Substitutions in a minibinder against phage tail tube protein

The target is phage tail tube protein: MSLPVEADFALIKLGDGATPTEVFAIACGLQDVNVNRTANSSDRFVRDCAKPGEVPTRKVRVNGKQLDITGSGLIDKTHIDTFEEALGTAKNYKVELYADDGTDAGDLIGTFAGPFVMTAANMAITREGGGTAEVTLANHGPWTWTPAG

The starting binder is: SRRMVEGMLKSKVQVVTEEEFERNMKKLGVTERKDAFFVLWVMAFQILKRTDAKYVVARIDGRVYIFNRVDGRVVGEEMSVERFERLVRELRQ

Structure prediction before any mutation:
Amino acid sequence: MSLPVEADFALIKLGDGATPTEVFAIACGLQDVNVNRTANSSDRFVRDCAKPGEVPTRKVRVNGKQLDITGSGLIDKTHIDTFEEALGTAKNYKVELYADDGTDAGDLIGTFAGPFVMTAANMAITREGGGTAEVTLANHGPWTWTPAG
Amino acid sequence: SRRMVEGMLKSKVQVVTEEEFERNMKKLGVTERKDAFFVLWVMAFQILKRTDAKYVVARIDGRVYIFNRVDGRVVGEEMSVERFERLVRELRQ
Repeated sequence: MSLPVEADFALIKLGDGATPTEVFAIACGLQDVNVNRTANSSDRFVRDCAKPGEVPTRKVRVNGKQLDITGSGLIDKTHIDTFEEALGTAKNYKVELYADDGTDAGDLIGTFAGPFVMTAANMAITREGGGTAEVTLANHGPWTWTPAG
Repeated sequence: SRRMVEGMLKSKVQVVTEEEFERNMKKLGVTERKDAFFVLWVMAFQILKRTDAKYVVARIDGRVYIFNRVDGRVVGEEMSVERFERLVRELRQ
């Protein structure tokens, strides 16, 4: 898989904070997932000392990286209190991206893992049960990307 | 809901077996059967995409799960077997 791989869905798994072994449980399934990775930078124009008569060219310094994950999906009513506890709190997440591979469950593309803060959780709960959620996760420190093997 | 069950009774349905469900729990790394809704949602997402089924239905641990596509999105509901059977009886009269 070399190209922009389009994920068909994602699973958000939330860690319970336990030591020495943290347990991750599914919190939400997402459709329409957006993964926004940004390198915040500053620019300056630098002249090549070997070519002093030429126009300077841009040199970029990366000052920081951020990862924002958004999506909409389904929540289970048994996980509503988990969302209330997670909103605004740094917790460890695993966000698993899946592609259609011709099988029942799809094929794992890879996993973003690390501490995130859930900065938005817009939930709509129906009288018949079941619910939808609009979720935003912002990284809180470094993350890892683990491609599926 | 009554509308979901009514639509299901009038449409092509794919049933998910417990064996298929358990296989997919493993594949997705889901260890708690109380999270069945998400596993079944994943399975329904793929089934509704690949086949001409209009509904996906499963009975797992005394509950009935029904999924279909609405406006391009897969949605699902769960209910007790008792409620499901009552709704089916009411809709058949």

All structures and binding effects described here are computed predictions, not experimental measurements.

1. Would you expect Arg50Lys to help this binder engage the target? The binder's Arg50 forms salt bridges with target Asp100 and Asp101 and hydrogen bonds to the backbone of Gly102 and Thr103. No, predicted engagement seems about the same, so the starting design remains the running best. Lysine keeps the Asp100 bridge and the Thr103 bond, which suggests that either positive side chain can serve this acidic loop.

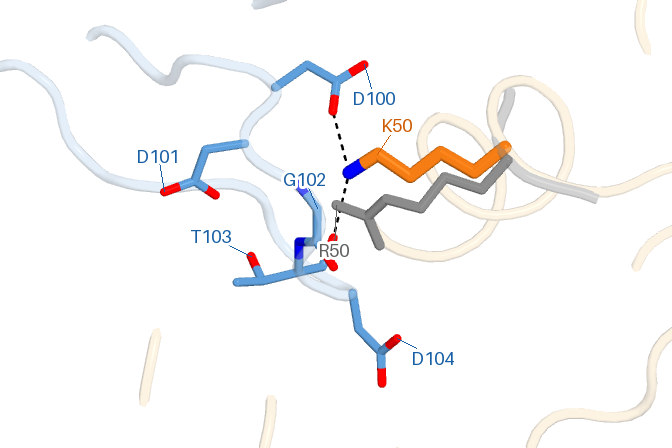
Arg50Lys beside target Asp100, Asp101 and Thr103, with the old side chain in gray, the new one in orange and target residues in blue. Throughout, dashed lines are the polar contacts of just the one model drawn; the discussion ignores those that don't recur across predictions.

2. Does Arg23Ser/Val42Arg make this a better binder? Arg23, on the binder's second helix, pairs with target Asp104, while Val42, on its third, rests against target Phe9 and Ala105. No, it is predicted to be a worse one, and the running best stands. The variant cannot be placed reliably on the target. A long, charged residue may fit poorly at the valine's nonpolar site, but removing the salt bridge could also matter.

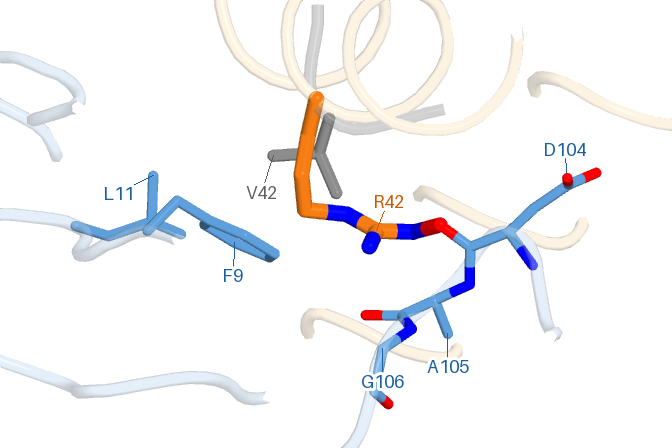
Val42Arg with target Phe9, Leu11 and Ala105.

3. Does Val42Trp/Arg50Gln confer improved recognition of the target? The binder's Val42 touches target Phe9 and Ala105, and its Arg50 holds the target loop from Asp100 to Thr103. No, predicted recognition worsens, and neither substitution is kept. Again no dependable bound arrangement emerges. Crowding by tryptophan and loss of a positive charge are both plausible causes.

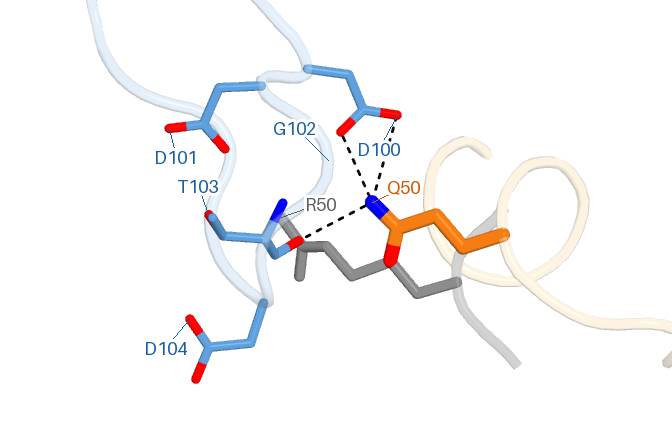
Arg50Gln with the target loop from Asp100 to Asp104.

4. Would you expect Gln46Arg/Glu78Tyr to help engagement? The binder's Gln46 lies against target Asp100, Asp104, Ala105 and Gly106, while Glu78, on its fourth strand, sits near the like charge of target Asp76. Yes, it is predicted to help greatly, and this variant becomes the running best. Tyr78 hydrogen bonds to Asp76 and touches target Gly129, whereas Arg46 has no consistent partner in this model. Removing a repulsion and adding positive charge probably both suit the acidic surface, though this trial cannot divide the credit.

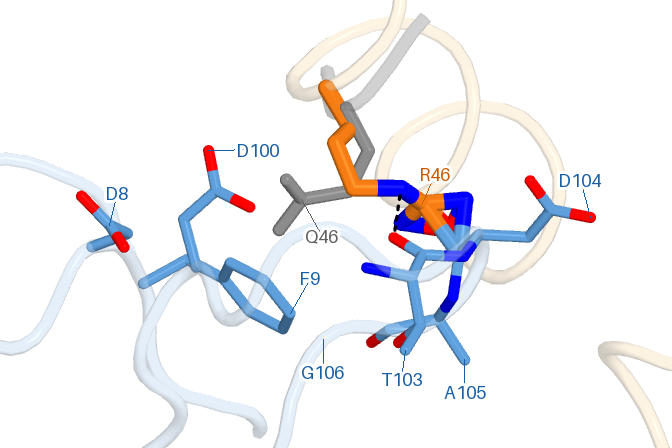
Gln46Arg with target Asp8, Asp100, Asp104 and Ala105.

5. Does Trp41Ala make this a better binder? Trp41, on the binder's third helix, spreads across target Phe9, Leu11, Gly29, Leu30, Gln31 and Leu74. Yes, the prediction is that it does, and Ala41 joins the running best. Alanine only grazes Phe9 and Leu74, so its own contacts do not explain the gain. Removing the large ring may let the binder settle differently: elsewhere, its Lys27 gains a salt bridge with target Asp101.

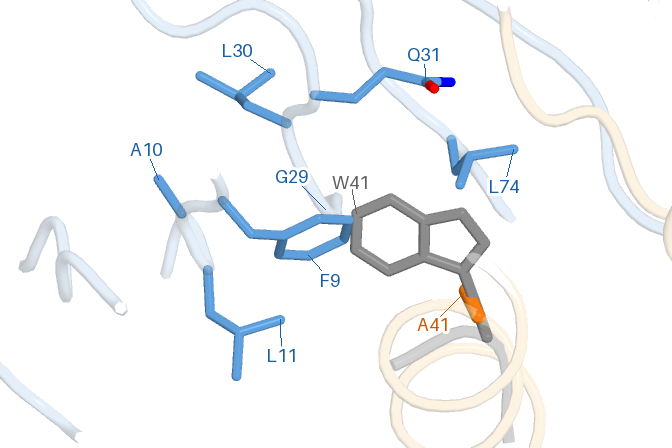
Trp41Ala with target Phe9, Leu11, Gln31 and Leu74.

6. Does Arg73Asn/Arg83Glu improve recognition of the target? The binder's Arg73 bridges to target Asp32 and Glu134 and hydrogen bonds to Ser72. Its Arg83 pairs with target Glu128 but also lies near Arg127. No, predicted recognition is essentially unaffected, and the running best stays. Asn73 touches target Gln31, and Glu83 faces the like charge of Glu128. The contacts leave it unclear why losing these salt bridges costs so little.

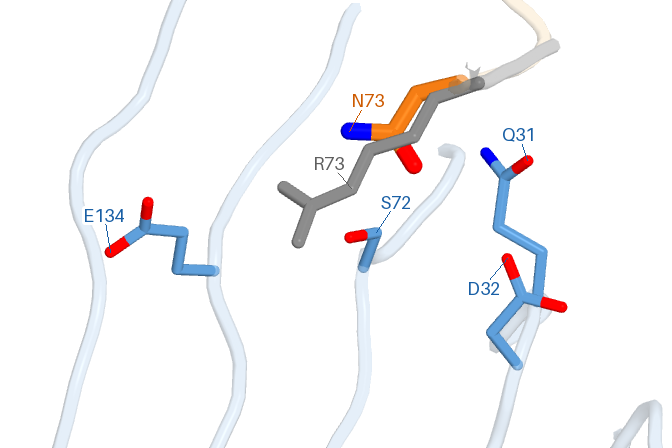
Arg73Asn with target Gln31, Asp32, Ser72 and Glu134.

7. Would you expect Val74Tyr to help the binder engage? Val74, on the binder's fourth strand, hydrogen bonds through its backbone to target Gln31. No, it is expected to hinder engagement severely, so valine stays. Tyrosine keeps that bond and also leans on Gln31, while binder Phe45 loses contact with target Asp8. The larger ring may disturb neighboring packing, although the contact changes are modest for so large a loss.

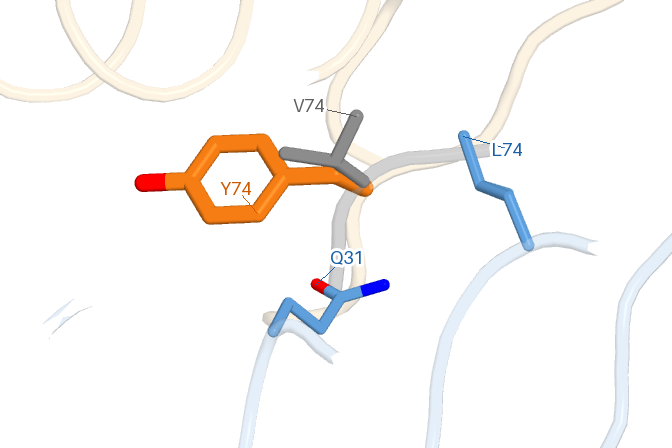
Val74Tyr with target Gln31 and Leu74.

8. Does Asn24Tyr make a better binder? Asn24, on the binder's second helix, touches target Ala105 and hydrogen bonds to its backbone. No, the model predicts a far worse one, and asparagine is retained. Tyrosine bonds to target Asp107 instead, and binder Lys27 loses its contacts with target Asp101, Thr103 and Ala105. The short amide probably lets this helix sit against the loop in a way the ring cannot.

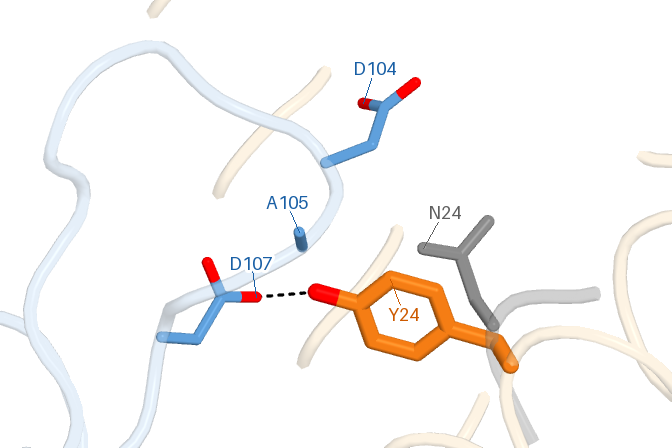
Asn24Tyr with target Asp104, Ala105 and Asp107.

9. Does Phe45Ile/Arg46Ala confer improved recognition? The binder's Phe45 contacts target Asp8, Phe9 and Gln31. In the running best, its Arg46 now bridges to target Asp8, touches Asp104 and Gly106, and bonds to the Ala105 backbone. No, predicted recognition worsens sharply, and the pair is dropped. Ile45 reaches only Gln31, and Ala46 merely brushes the loop. Lost aromatic packing and lost charge pairing may both contribute.

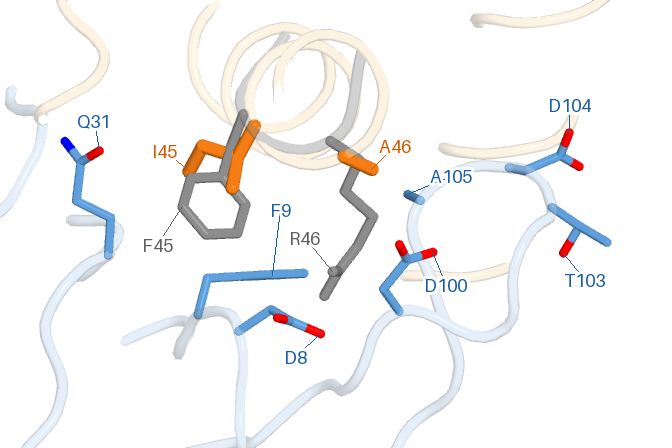
Phe45Ile/Arg46Ala with target Asp8, Phe9, Gln31 and Asp104.

10. Would you expect Lys27Arg/Leu28Tyr to help engagement? The binder's Lys27 bridges to target Asp101, bonds to Thr103 and the Gly106 backbone, and touches Ala105. Its Leu28 rests on target Tyr98 and Ala105. No, modelled engagement suffers greatly, leaving the running best unchanged. Tyr28 adds contacts with target Phe9, Leu11 and Lys13, but Arg27 keeps only Ala105, and binder Asn24 loses its hold on that residue. The extra packing apparently fails to repay the disrupted polar contacts.

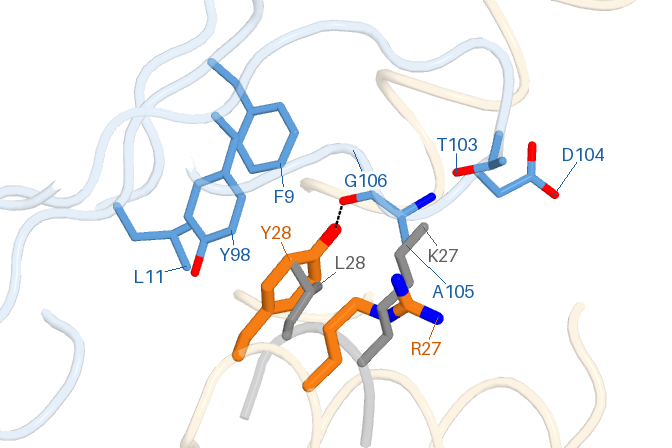
Lys27Arg/Leu28Tyr with target Phe9, Leu11, Tyr98 and Ala105.

11. Does Phe38Arg/Arg46Glu make this a better binder? The binder's Phe38 nestles among target Ile26, Ala27, Cys28, Ile75, Asp76 and His79, and its Arg46 pairs with target Asp8. No, it is predicted to be far worse and is set aside. The model finds no trustworthy placement for it. Putting a charge into a largely nonpolar patch and an acid among aspartates could each be damaging.

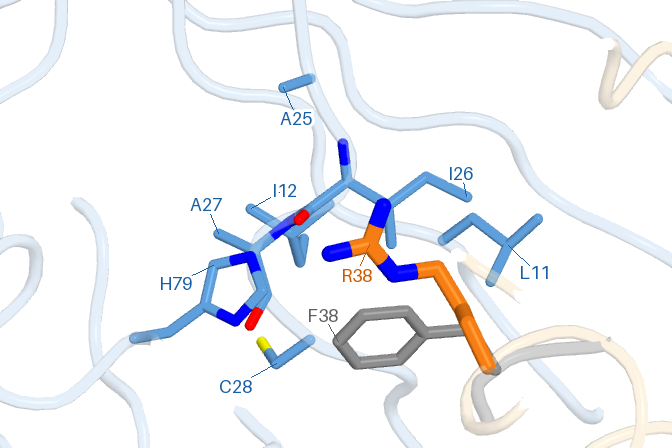
Phe38Arg, with the variant laid onto the earlier design's pose, beside target Ile26, Ala27, Cys28 and His79.

12. Does Arg46Gln confer improved recognition? The binder's Arg46 links target Asp8 with the loop at Asp104, Ala105 and Gly106. No, computed recognition worsens, so arginine stays. Glutamine keeps the bond to the Ala105 backbone and touches target Asp100, but forms no salt bridge. This lone substitution shows that arginine contributes in the running best, most likely through its charge.

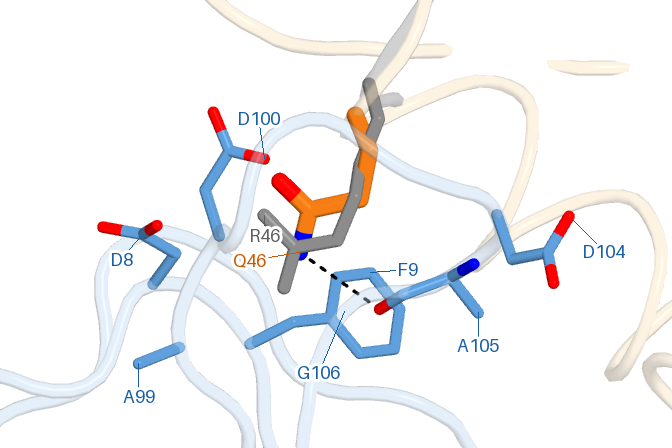
Arg46Gln with target Asp8, Asp100, Asp104 and Ala105.

13. Would you expect Phe45Arg/Arg83Glu to help this binder engage? The binder's Phe45 lies against target Asp8, Phe9 and Gln31, and its Arg83 pairs with target Glu128. No, it is predicted to hinder engagement, and the running best holds. Arg45 bridges to Asp8 and bonds to Gln31 but gives up Phe9, while Glu83 again sits near Glu128. Since Arg83Glu is tolerated in the pair of trial 6, losing the aromatic ring is the likelier cause, though it is not tested alone.

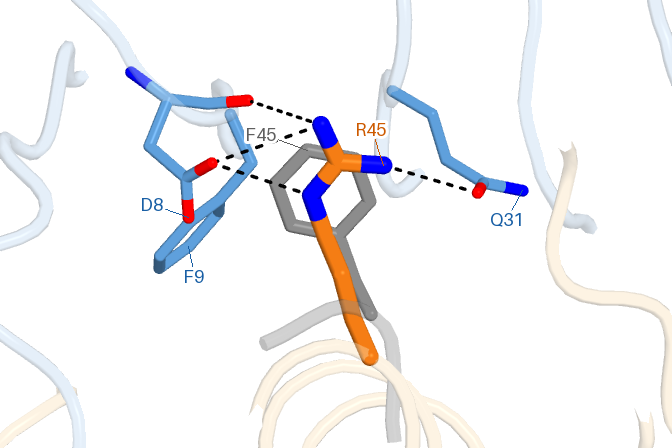
Phe45Arg with target Asp8, Phe9 and Gln31.

14. Does Val42Ala/Ile47Arg make a better binder? On the binder's third helix, Val42 touches target Phe9 and Ala105, and Ile47 rests against target Asp104. Yes, by prediction it does, and both substitutions enter the running best. Ala42 still meets Phe9, Arg47 adds a salt bridge with Asp104, and the backbone of binder Leu28 and Gly29 gains hydrogen bonds to target Lys13. Better charge matching, a closer fit around the smaller residue, or both may be responsible.

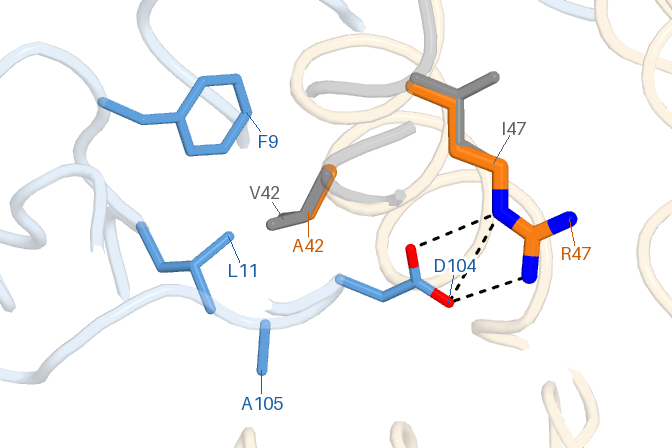
Val42Ala/Ile47Arg with target Phe9, Leu11, Asp104 and Ala105.

15. Does Phe38Leu/Arg47Tyr confer improved recognition? The binder's Phe38 occupies the patch around target Ile26, Cys28 and Ile75, and its Arg47 pairs with target Asp104. No, predicted recognition is about the same, and the running best is kept. Leu38 contacts target Ile26, Ala27, Leu74 and Ile75, while Tyr47 scarcely reaches target Thr103. Leucine seems to preserve enough nonpolar packing, and new contacts from binder Arg23 and Asn24 to Asp104 may offset the lost bridge.

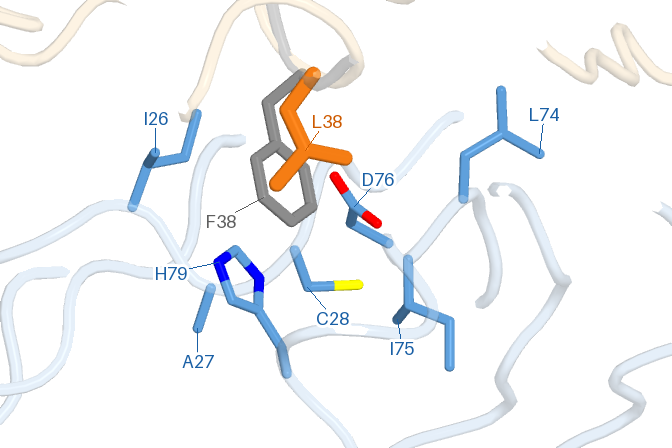
Phe38Leu with target Ile26, Ala27, Leu74 and Ile75.

The best design overall comes from trial 14. It carries Trp41Ala/Val42Ala/Gln46Arg/Ile47Arg/Glu78Tyr, has a confidently modelled interface, and is predicted to bind far better than the start.

Its sequence is: SRRMVEGMLKSKVQVVTEEEFERNMKKLGVTERKDAFFVLAAMAFRRLKRTDAKYVVARIDGRVYIFNRVDGRVVGEYMSVERFERLVRELRQ

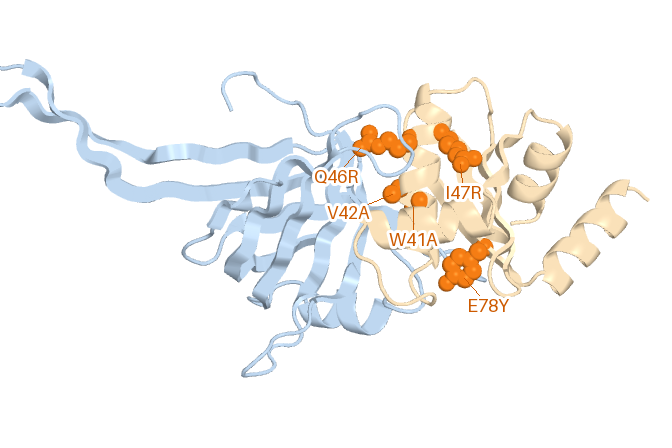
The whole final complex, with the target in pale blue, the binder in pale orange and the side chains that differ from the start as orange spheres.

The predictions favor a binder whose third helix carries the interface with both nonpolar and positive side chains. They favor phenylalanine at binder position 45, against target Phe9, and a hydrophobic residue at 38, where leucine appears tolerable. Alanine is preferred to tryptophan at 41, and a small residue probably suits 42, although that evidence comes only from paired substitutions. Facing target Asp8 and the acidic loop from Asp100 to Asp104, the binder's Arg46 has the clearest support. Arginine or lysine serves at 50, and arginine at 47 fits but seems replaceable.

On either side of that helix, the predictions favor keeping binder Asn24, Lys27, Leu28 and Val74, with Tyr78 rather than an acid beside target Asp76. The salt bridges from binder positions 73 and 83 appear less important. The models disfavor tyrosine at 24 or 74 and, judging from paired substitutions, large residues at 42, arginine in place of the rings at 38 and 45, and negative charge at 46.